The antibody fragment in this design covers a patch of loops and helices on a cysteine-rich CPCC domain-containing protein from a Clostridiales bacterium. The patch includes an acidic loop, an asparagine-rich loop and an arginine-rich helical face.

Target: MNIGIECPVCGRDKFEDFSDLDSCSVCGWKINVVQYDDHDYSNGNNALSVNECKLEWSLLNNEKTKDTAQKLKSEFTEAMHGLRREFREKGRIKSGMTCDEIRQREIKEREGYVERLEELNKA

Starting binder: VH: QVQLPESGPRLVKPSETLSLTCSVSGESSDEGSIRWTWIRQHPGKGLEWIGNINYTGGTRYSPSLKTRLTISIDTSKNQFYLRLNSATAADTAVYYCARYYSDYEPFIIPAEGLDVWGQGTTVTVSS VL: DIVMTQSPLSLPVTPGEPASISCRSSQSLQDSWGENSLDWYLQKPGQSPQLLIYLASYQASGVPDRFSGSGSGTYFTLKISRVEAEDVGVYYCMQSFTSRLTFGQGTKVEIK

A model of the two together, with the target as the first chain:
């Protein structure tokens, strides 16, 4: 068994095991066994899947795309936090229907963000 | 109400092992992850995280102390322990145990932080 | 290894007036869901630290409403809307973005 779990997004840090809520000190990826095992699994401890995080990371570290990628990321992160704040303000007495609507909006925000990253990557 | 009294010798000789016990009492009912944590505070200085342990024995250690540090747990006694080998005067501090509680779920109000602390115990490393 | 830097390190206050303490991190504490893993603690004279604010802006149980937290990314602020005599002590920010928790240096708040 290998010592430590290499960050699947950047490869530059290791985790001790899957039993902790820890973030990569380099790229910020939060450990999650489901997302680690399925690189296309989104909406876990990380909003983006491993493969989506790799795309984002590569664009943030490319001189041609980094400024645009950072702007897109900031807009996405702000939208996600806004949706979670809205969820918390409504409380759990509305959690059933409101939760489904918020999940759909979060999925739509993520998919739109990923599409913009993919478009940026092709330019 | 959870309480975390620390206990152990107050005076430790240089090169010896600093050993402390944190006893967990009161009801700890929770759906979240709990990490039983050691923190210290040198005289006149700020707080320094030492390390922690979960109920299954998984540990995390401060990089500066890792080579000398062991944290362990005895769930049958509801106790967790700090052992710091090869003590020096630089290890003189007040030592706290604390509960790091995390209930991080995307669609539930989160609860997180060092929400319960022990009273602290002063350990002096001196000849 | 995330460095937390507080300002000011010493804050004399007059009771009834507002107070503000800032904390900067060497890297972003914000996750992809927009939450910031930043706590505030108060250590009153002769006491153990106590949690005031978690995740940058959430009040811990039993904490008076006059304490509030804000900020995102690398810059965070704790505000006391009207300082009371019992609020003296040392305030610490702490990051929990990584499992290797780190504290700021502390801000000593005292009555002038």
């Amino acid at each position: 068994m290998n010592i430590g779990i290499e960050c699947p997004v950047c490869g530059r840090d290791k985790f001790e095991d899957f039993s902790d809520l820890d973030s990569c000190s380099v790229c910020g990826w939060k450990i999650n066994v489901v997302q680690y095992d399925d690189h296309d699994y989104s909406n876990g401890n990380n909003a983006l899947s491993v493969n989506e995080c790799k795309l984002e990371w590569s664009l943030l570290n490319n001189e041609k795309t980094k400024d645009t990628a950072q702007k897109l990321k900031s807009e996405f992160t702000e939208a996600m936090h806004g949706l979670r704040r809205e969820f918390r303000e409504k409380g759990r007495i509305k959690s059933g229907m409101t939760c489904d609507e918020i999940r759909q909006r979060e999925i739509k925000e993520r998919e739109g963000y990923v599409e913009r990253l993919e478009e940026l990557n092709k330019a | 109400q959870v309480q975390l009294p620390e206990s152990g010798p107050r005076l430790v000789k240089p090169s010896e092992t600093l050993s402390l016990t944190c006893s967990v009492s009161g009801e700890s009912s929770d759906e979240g992850s709990i990490r039983w944590t050691w923190i210290r505070q040198h005289p006149g200085k700020g707080l320094e995280w030492i390390g922690n342990i979960n109920y299954t024995g998984g540990t995390r250690y401060s990089p500066s102390l890792k080579t000398r540090l062991t944290i362990s747990i005895d769930t049958s006694k509801n106790q967790f322990y700090l052992r710091l080998n090869s003590a020096t005067a630089a290890d003189t501090a007040v030592y706290y145990c604390a509960r790091y509680y995390s209930d991080y779920e995307p669609f539930i109000i989160p609860a997180e932080g060092l929400d319960v602390w022990g009273q602290g115990t002063t350990v002096t490393v001196s000849s | 290894d995330i460095v937390m830097t507080q300002s000011p390190l010493s804050l004399p206050v007059t009771p009834g007036e507002p107070a503000s303490i800032s904390c900067r991190s060497s890297q972003s504490l914000q996750d992809s869901w927009g939450e910031n893993s930043l706590d505030w603690y108060l250590q009153k004279p002769g006491q153990s630290p106590q949690l005031l604010i978690y995740l940058a802006s959430y009040q811990a149980s039993g904490v008076p409403d006059r304490f509030s937290g804000s900020g995102s990314g690398t810059y965070f602020t704790l505000k006391i809307s009207r300082v009371e005599a019992e609020d003296v002590g040392v305030y610490y920010c702490m990051q929990s973005f990584t499992s290797r928790l780190t504290f700021g240096q502390g801000t000593k708040v005292e009555i002038k």

HC and LC mark the binder's heavy and light chains, each numbered sequentially, and unprefixed residues belong to the target. Every structure and binding change here is a computational prediction, not a laboratory observation. Each variant is built on and compared with the template, the best design so far.

## LC S32G + LC T98S

The LC S32G + LC T98S variant shows reduced predicted binding. LC Ser32, in CDR-L1, hydrogen bonds to the Ala47 backbone, which glycine only grazes. LC 98, in CDR-L3, makes little contact either way. Elsewhere, HC Arg35 loses its salt bridge to Asp20. The missing serine hydroxyl is a plausible cause, though the mutations are not separated.

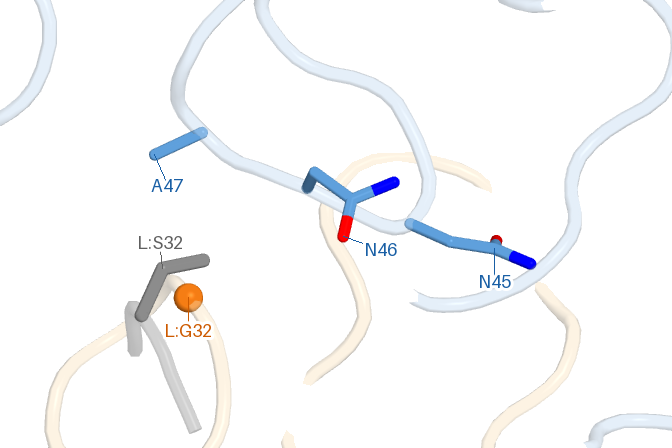
LC S32G beside Asn45, Asn46 and Ala47, with the old side chain gray, the new one orange and the target blue. Each close-up shows one of several predicted models, with close polar atoms joined by dashes; some don't hold up in repeat predictions, and the text doesn't count them.

## HC R60K + LC W33Y

Predicted affinity for HC R60K + LC W33Y goes up. In CDR-H2, HC Arg60 pairs with Glu16, Asp17 and Asp20, while lysine keeps only Asp17.

In CDR-L1, LC Tyr33 retains tryptophan's hydrogen bond to the Gly44 backbone and its packing against Asn46, Ala47, Met80 and Arg84. It gives up Asn43 and Asn45 but gains Glu106 and a main-chain hydrogen bond with His81. The smaller ring may sit better between loop and helix, although either mutation could supply the gain. Both enter the template.

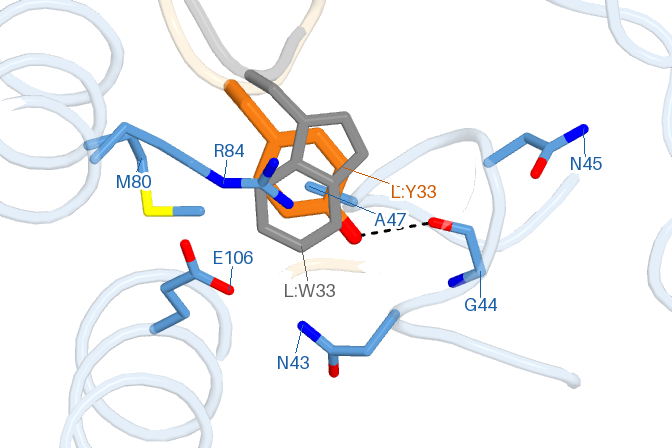
LC W33Y among Asn43, Gly44, Asn45, Ala47, Met80, Arg84 and Glu106.

## HC T59Y + LC Y33F

If you make HC T59Y + LC Y33F, modelled binding drops sharply. HC 59, in CDR-H2, trades a faint contact with Asp17 for a main-chain hydrogen bond to Ser19. The binder shifts, and LC Phe33 keeps only His81 and Arg84, losing the asparagine-rich loop. Either the added bulk or the missing hydroxyl could be responsible.

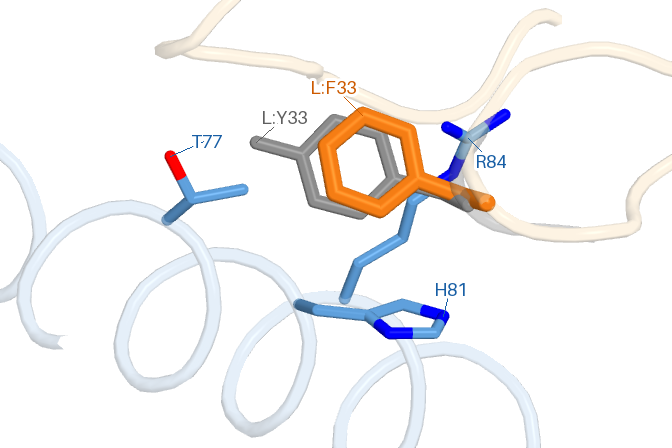
LC Y33F near Thr77, His81 and Arg84, with the old binder laid onto the new pose.

## LC Y33R

The LC Y33R variant shows greatly reduced predicted binding. The pose moves, and tyrosine's contacts give way to a main-chain hydrogen bond with Arg84. A flexible, positive side chain probably makes a poor substitute for a ring that packs against Met80 and the likewise positive Arg84.

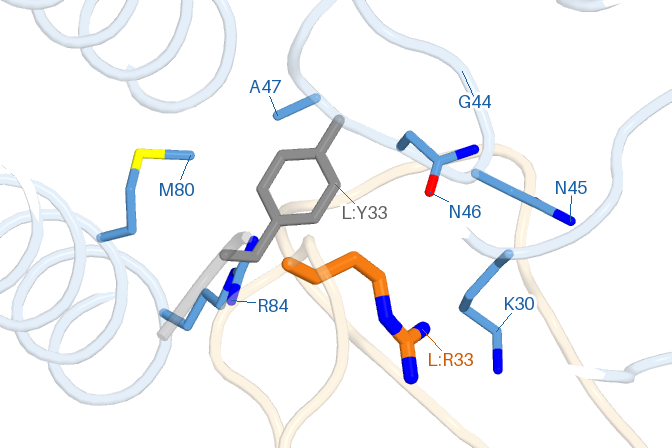
LC Y33R with Lys30, Gly44 to Ala47, Met80 and Arg84.

## LC S32D + LC T98A

Predicted affinity for LC S32D + LC T98A falls. LC Asp32 still hydrogen bonds to the Ala47 backbone but lacks serine's packing there, and LC 98 remains peripheral. The binder shifts, breaking the salt bridge from HC Lys60 to Asp17. Preserving the hydrogen bond alone appears insufficient, though either mutation may be at fault.

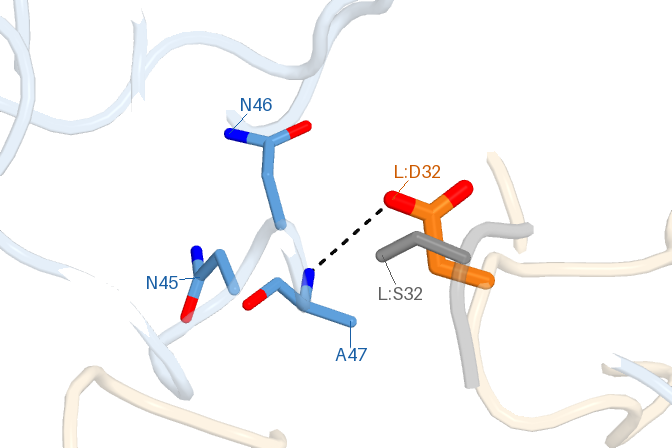
LC S32D beside Asn45, Asn46 and Ala47.

## LC Y54H

If you make LC Y54H, computed binding falls steeply, and the binder has no reliable placement. This framework tyrosine has no stable contact with the target, so contacts do not explain the loss. It may support the neighboring binding loops.

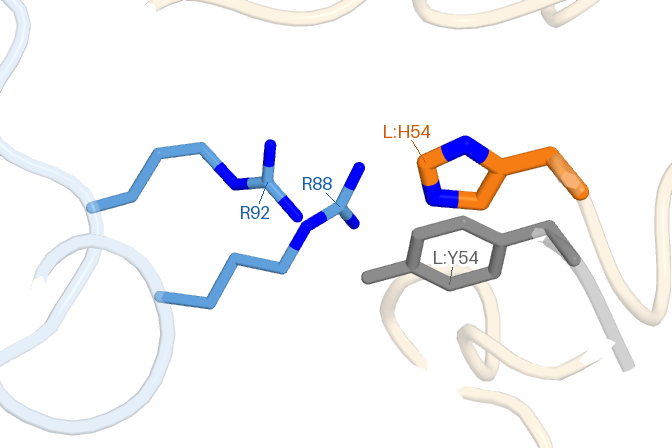
LC Y54H with Arg88 and Arg92.

## HC F107D + LC G34L

The HC F107D + LC G34L variant shows weaker predicted binding. In CDR-H3, HC Phe107 rests against Cys99 and Arg103, whereas aspartate forms a salt bridge with Arg103 and loses Cys99. In CDR-L1, leucine packs against Thr77, Glu78 and His81, along a helix that glycine only brushes. The pose shifts and contacts with Asp17, Asp20 and Ser25 disappear, which may outweigh the additions.

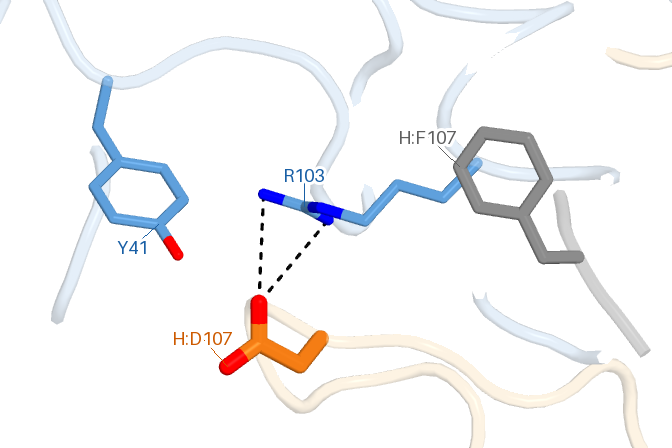
HC F107D near Tyr41 and Arg103, with the old binder laid onto the new pose.

## HC K60S + LC Q27L

Predicted affinity for HC K60S + LC Q27L plunges, and no dependable pose emerges. Serine lacks the charge and reach of HC Lys60 for pairing with Asp17. In CDR-L1, leucine cannot reproduce the hydrogen bond from LC Gln27 to the Ser25 backbone. Either loss could matter.

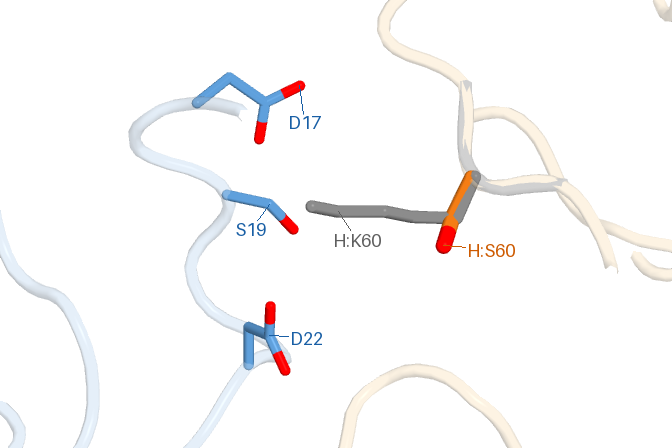
HC K60S near Asp17, Ser19 and Asp22, with the variant laid onto the template's pose.

## HC D103R + LC Y33F

If you make HC D103R + LC Y33F, predicted binding stays about the same, so the template stands. HC 103, in CDR-H3, has no lasting target contact with either charge. LC Phe33 loses Gly44, His81 and Glu106 but still packs against Asn46, Ala47, Met80 and Arg84, while LC Asp31 gains a salt bridge to Lys30.

This suggests that the ring matters more than the hydroxyl. It also casts suspicion on HC T59Y for the earlier drop, unless HC D103R is compensating here.

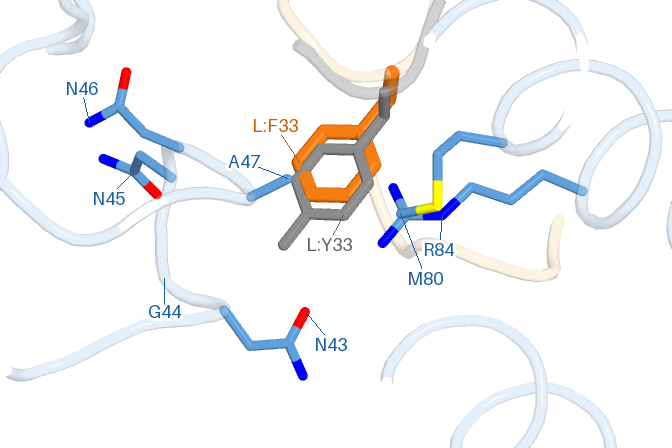
LC Y33F with Asn43 to Ala47, Met80 and Arg84.

## LC D31L + LC Y33L

The LC D31L + LC Y33L variant shows far weaker predicted binding and cannot be placed with confidence. These CDR-L1 changes remove the acid lying against Lys30 and the ring between loop and helix. Leucine is hydrophobic but neither charged nor flat, so it may suit neither site.

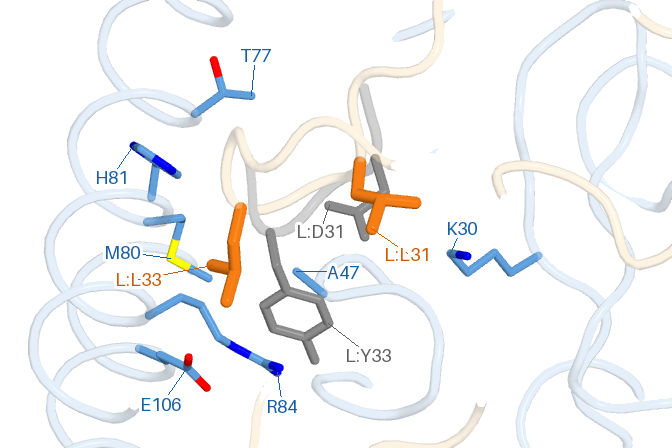
LC Y33L and LC D31L near Lys30, Ala47, Met80, His81 and Arg84, with the variant laid onto the template's pose.

## HC K60R + HC P106G

Predicted affinity for HC K60R + HC P106G drops heavily, leaving the pose uncertain. Arginine at HC 60 already paired with the acidic loop in the starting design, which makes the other mutation the likelier cause. HC Pro106 hardly contacts Arg84, but its rigidity may hold CDR-H3 in a shape that glycine cannot.

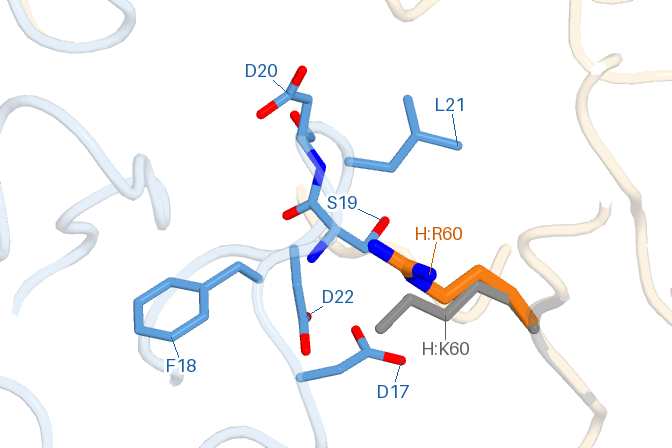
HC K60R beside Asp17 to Asp22, with the variant laid onto the template's pose.

## LC D31N + LC G34I

If you make LC D31N + LC G34I, modelled binding goes down a long way. LC Asn31 leaves Lys30 and hydrogen bonds to the Asn45 backbone, while LC Ile34 packs against Lys30. Both reach His81 through their main chains. The binder moves, and the heavy chain loses contacts with Asp17 and Arg103. Losing the charge or replacing a compact glycine may rearrange CDR-L1 at the expense of the wider interface.

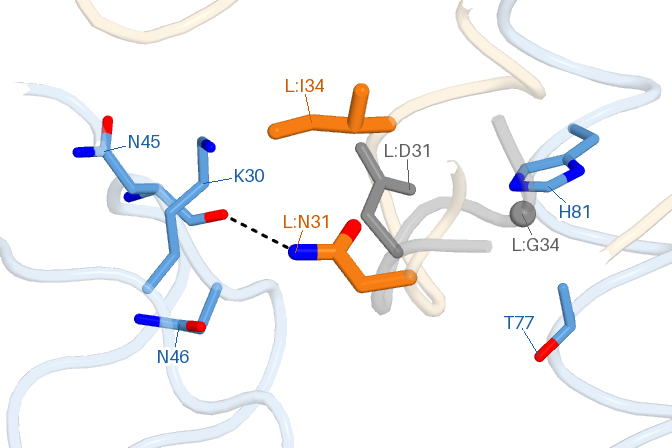
LC D31N and LC G34I with Lys30, Asn45, Asn46, Thr77 and His81.

## LC Y33T

The LC Y33T variant shows much lower predicted binding, with no trustworthy pose. Threonine has a hydroxyl but is probably too short to span from Gly44 to Met80 and Arg84 as tyrosine does. This single mutation strengthens the case for an aromatic ring.

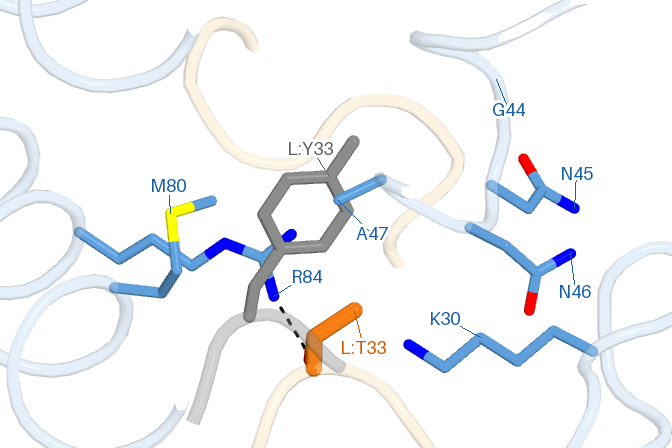
LC Y33T with Lys30, Gly44 to Ala47, Met80 and Arg84.

## HC Y100V

Predicted affinity for HC Y100V rises sharply. This CDR-H3 tyrosine only skims Leu21, and valine has no consistent target contact, so the benefit looks indirect. The pose shifts, bringing HC Tyr101 against Ser95 and HC Ile109 against Ile93 and Thr98. Meanwhile, HC Lys60 lets go of Asp17, and LC Gln27 leaves Ser25.

The smaller side chain may let CDR-H3 settle against the target loop running from Ile93 to Thr98. This variant becomes the template.

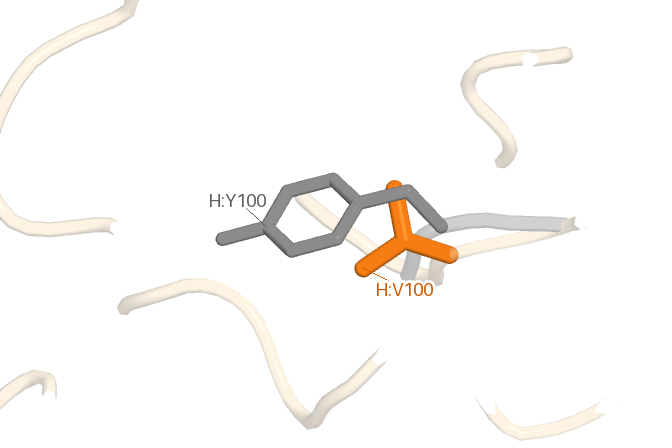
HC Y100V, with the old binder laid onto the new pose and no target residue close enough to draw.

## HC G58I + LC S57E

If you make HC G58I + LC S57E, predicted binding goes up. HC 58, in CDR-H2, stays out of regular contact. In CDR-L2, LC Ser57 hydrogen bonds to Arg85, whereas glutamate forms a salt bridge with it and a hydrogen bond to His81. Elsewhere, HC Lys60 pairs with Asp20, and HC Asp30 meets Met97. An acid facing this basic helix is the more obvious explanation, but its effect is not isolated. Both mutations are kept.

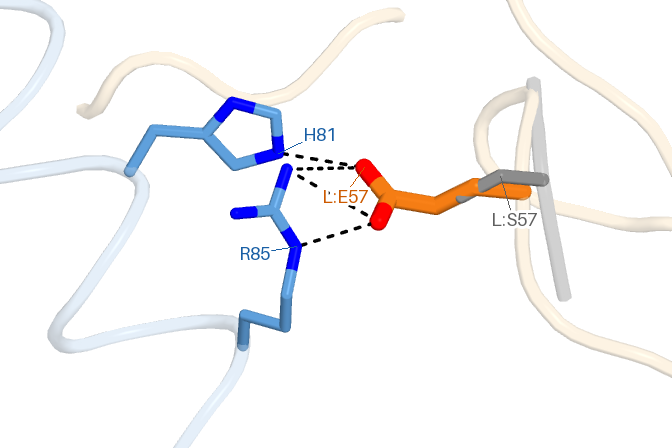
LC S57E with His81 and Arg85.

## What the target favors

The best design carries HC G58I + HC R60K + HC Y100V + LC W33Y + LC S57E. It is predicted to bind far better than the starting design, with a confidently modelled interface.

Final binder: VH: QVQLPESGPRLVKPSETLSLTCSVSGESSDEGSIRWTWIRQHPGKGLEWIGNINYTGITKYSPSLKTRLTISIDTSKNQFYLRLNSATAADTAVYYCARVYSDYEPFIIPAEGLDVWGQGTTVTVSS VL: DIVMTQSPLSLPVTPGEPASISCRSSQSLQDSYGENSLDWYLQKPGQSPQLLIYLAEYQASGVPDRFSGSGSGTYFTLKISRVEAEDVGVYYCMQSFTSRLTFGQGTKVEIK

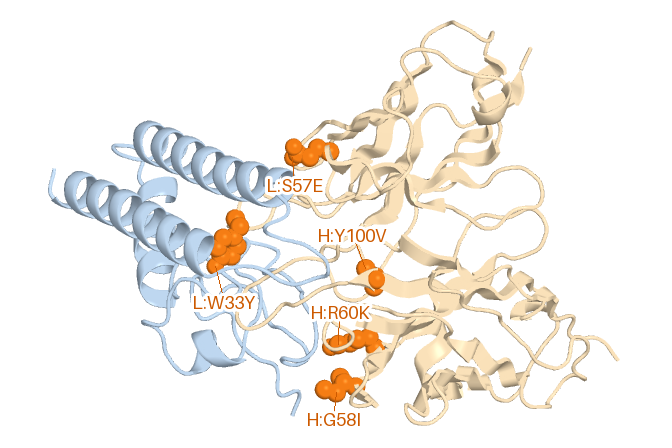
The final complex, with the target pale blue, the binder pale orange and the side chains that differ from the start as orange spheres.

The predictions favor an aromatic ring at LC 33, with tyrosine in the best design, packed against Ala47, Met80 and Arg84. Around it, they favor keeping LC Asp31, LC Ser32 and LC Gly34, although these were only changed in pairs with other mutations.

They also favor complementary charges. LC Glu35, LC Glu57 and HC Glu112 meet the arginines at 84, 85 and 88, while HC Lys60 and LC Arg100 meet the acidic loop at Asp20 and Asp22. In CDR-H3, the smaller valine is preferred at HC 100, with HC Tyr101, HC Phe107 and HC Ile109 packing along the Ile93 to Thr98 loop.

The predictions argue against arginine or threonine at LC 33 and, less directly, against leucine there or bulk at LC 34. Take care with LC Tyr54 and probably HC Pro106, which seem to matter despite little direct contact, and with any new contact that pulls the binder away from those it already has.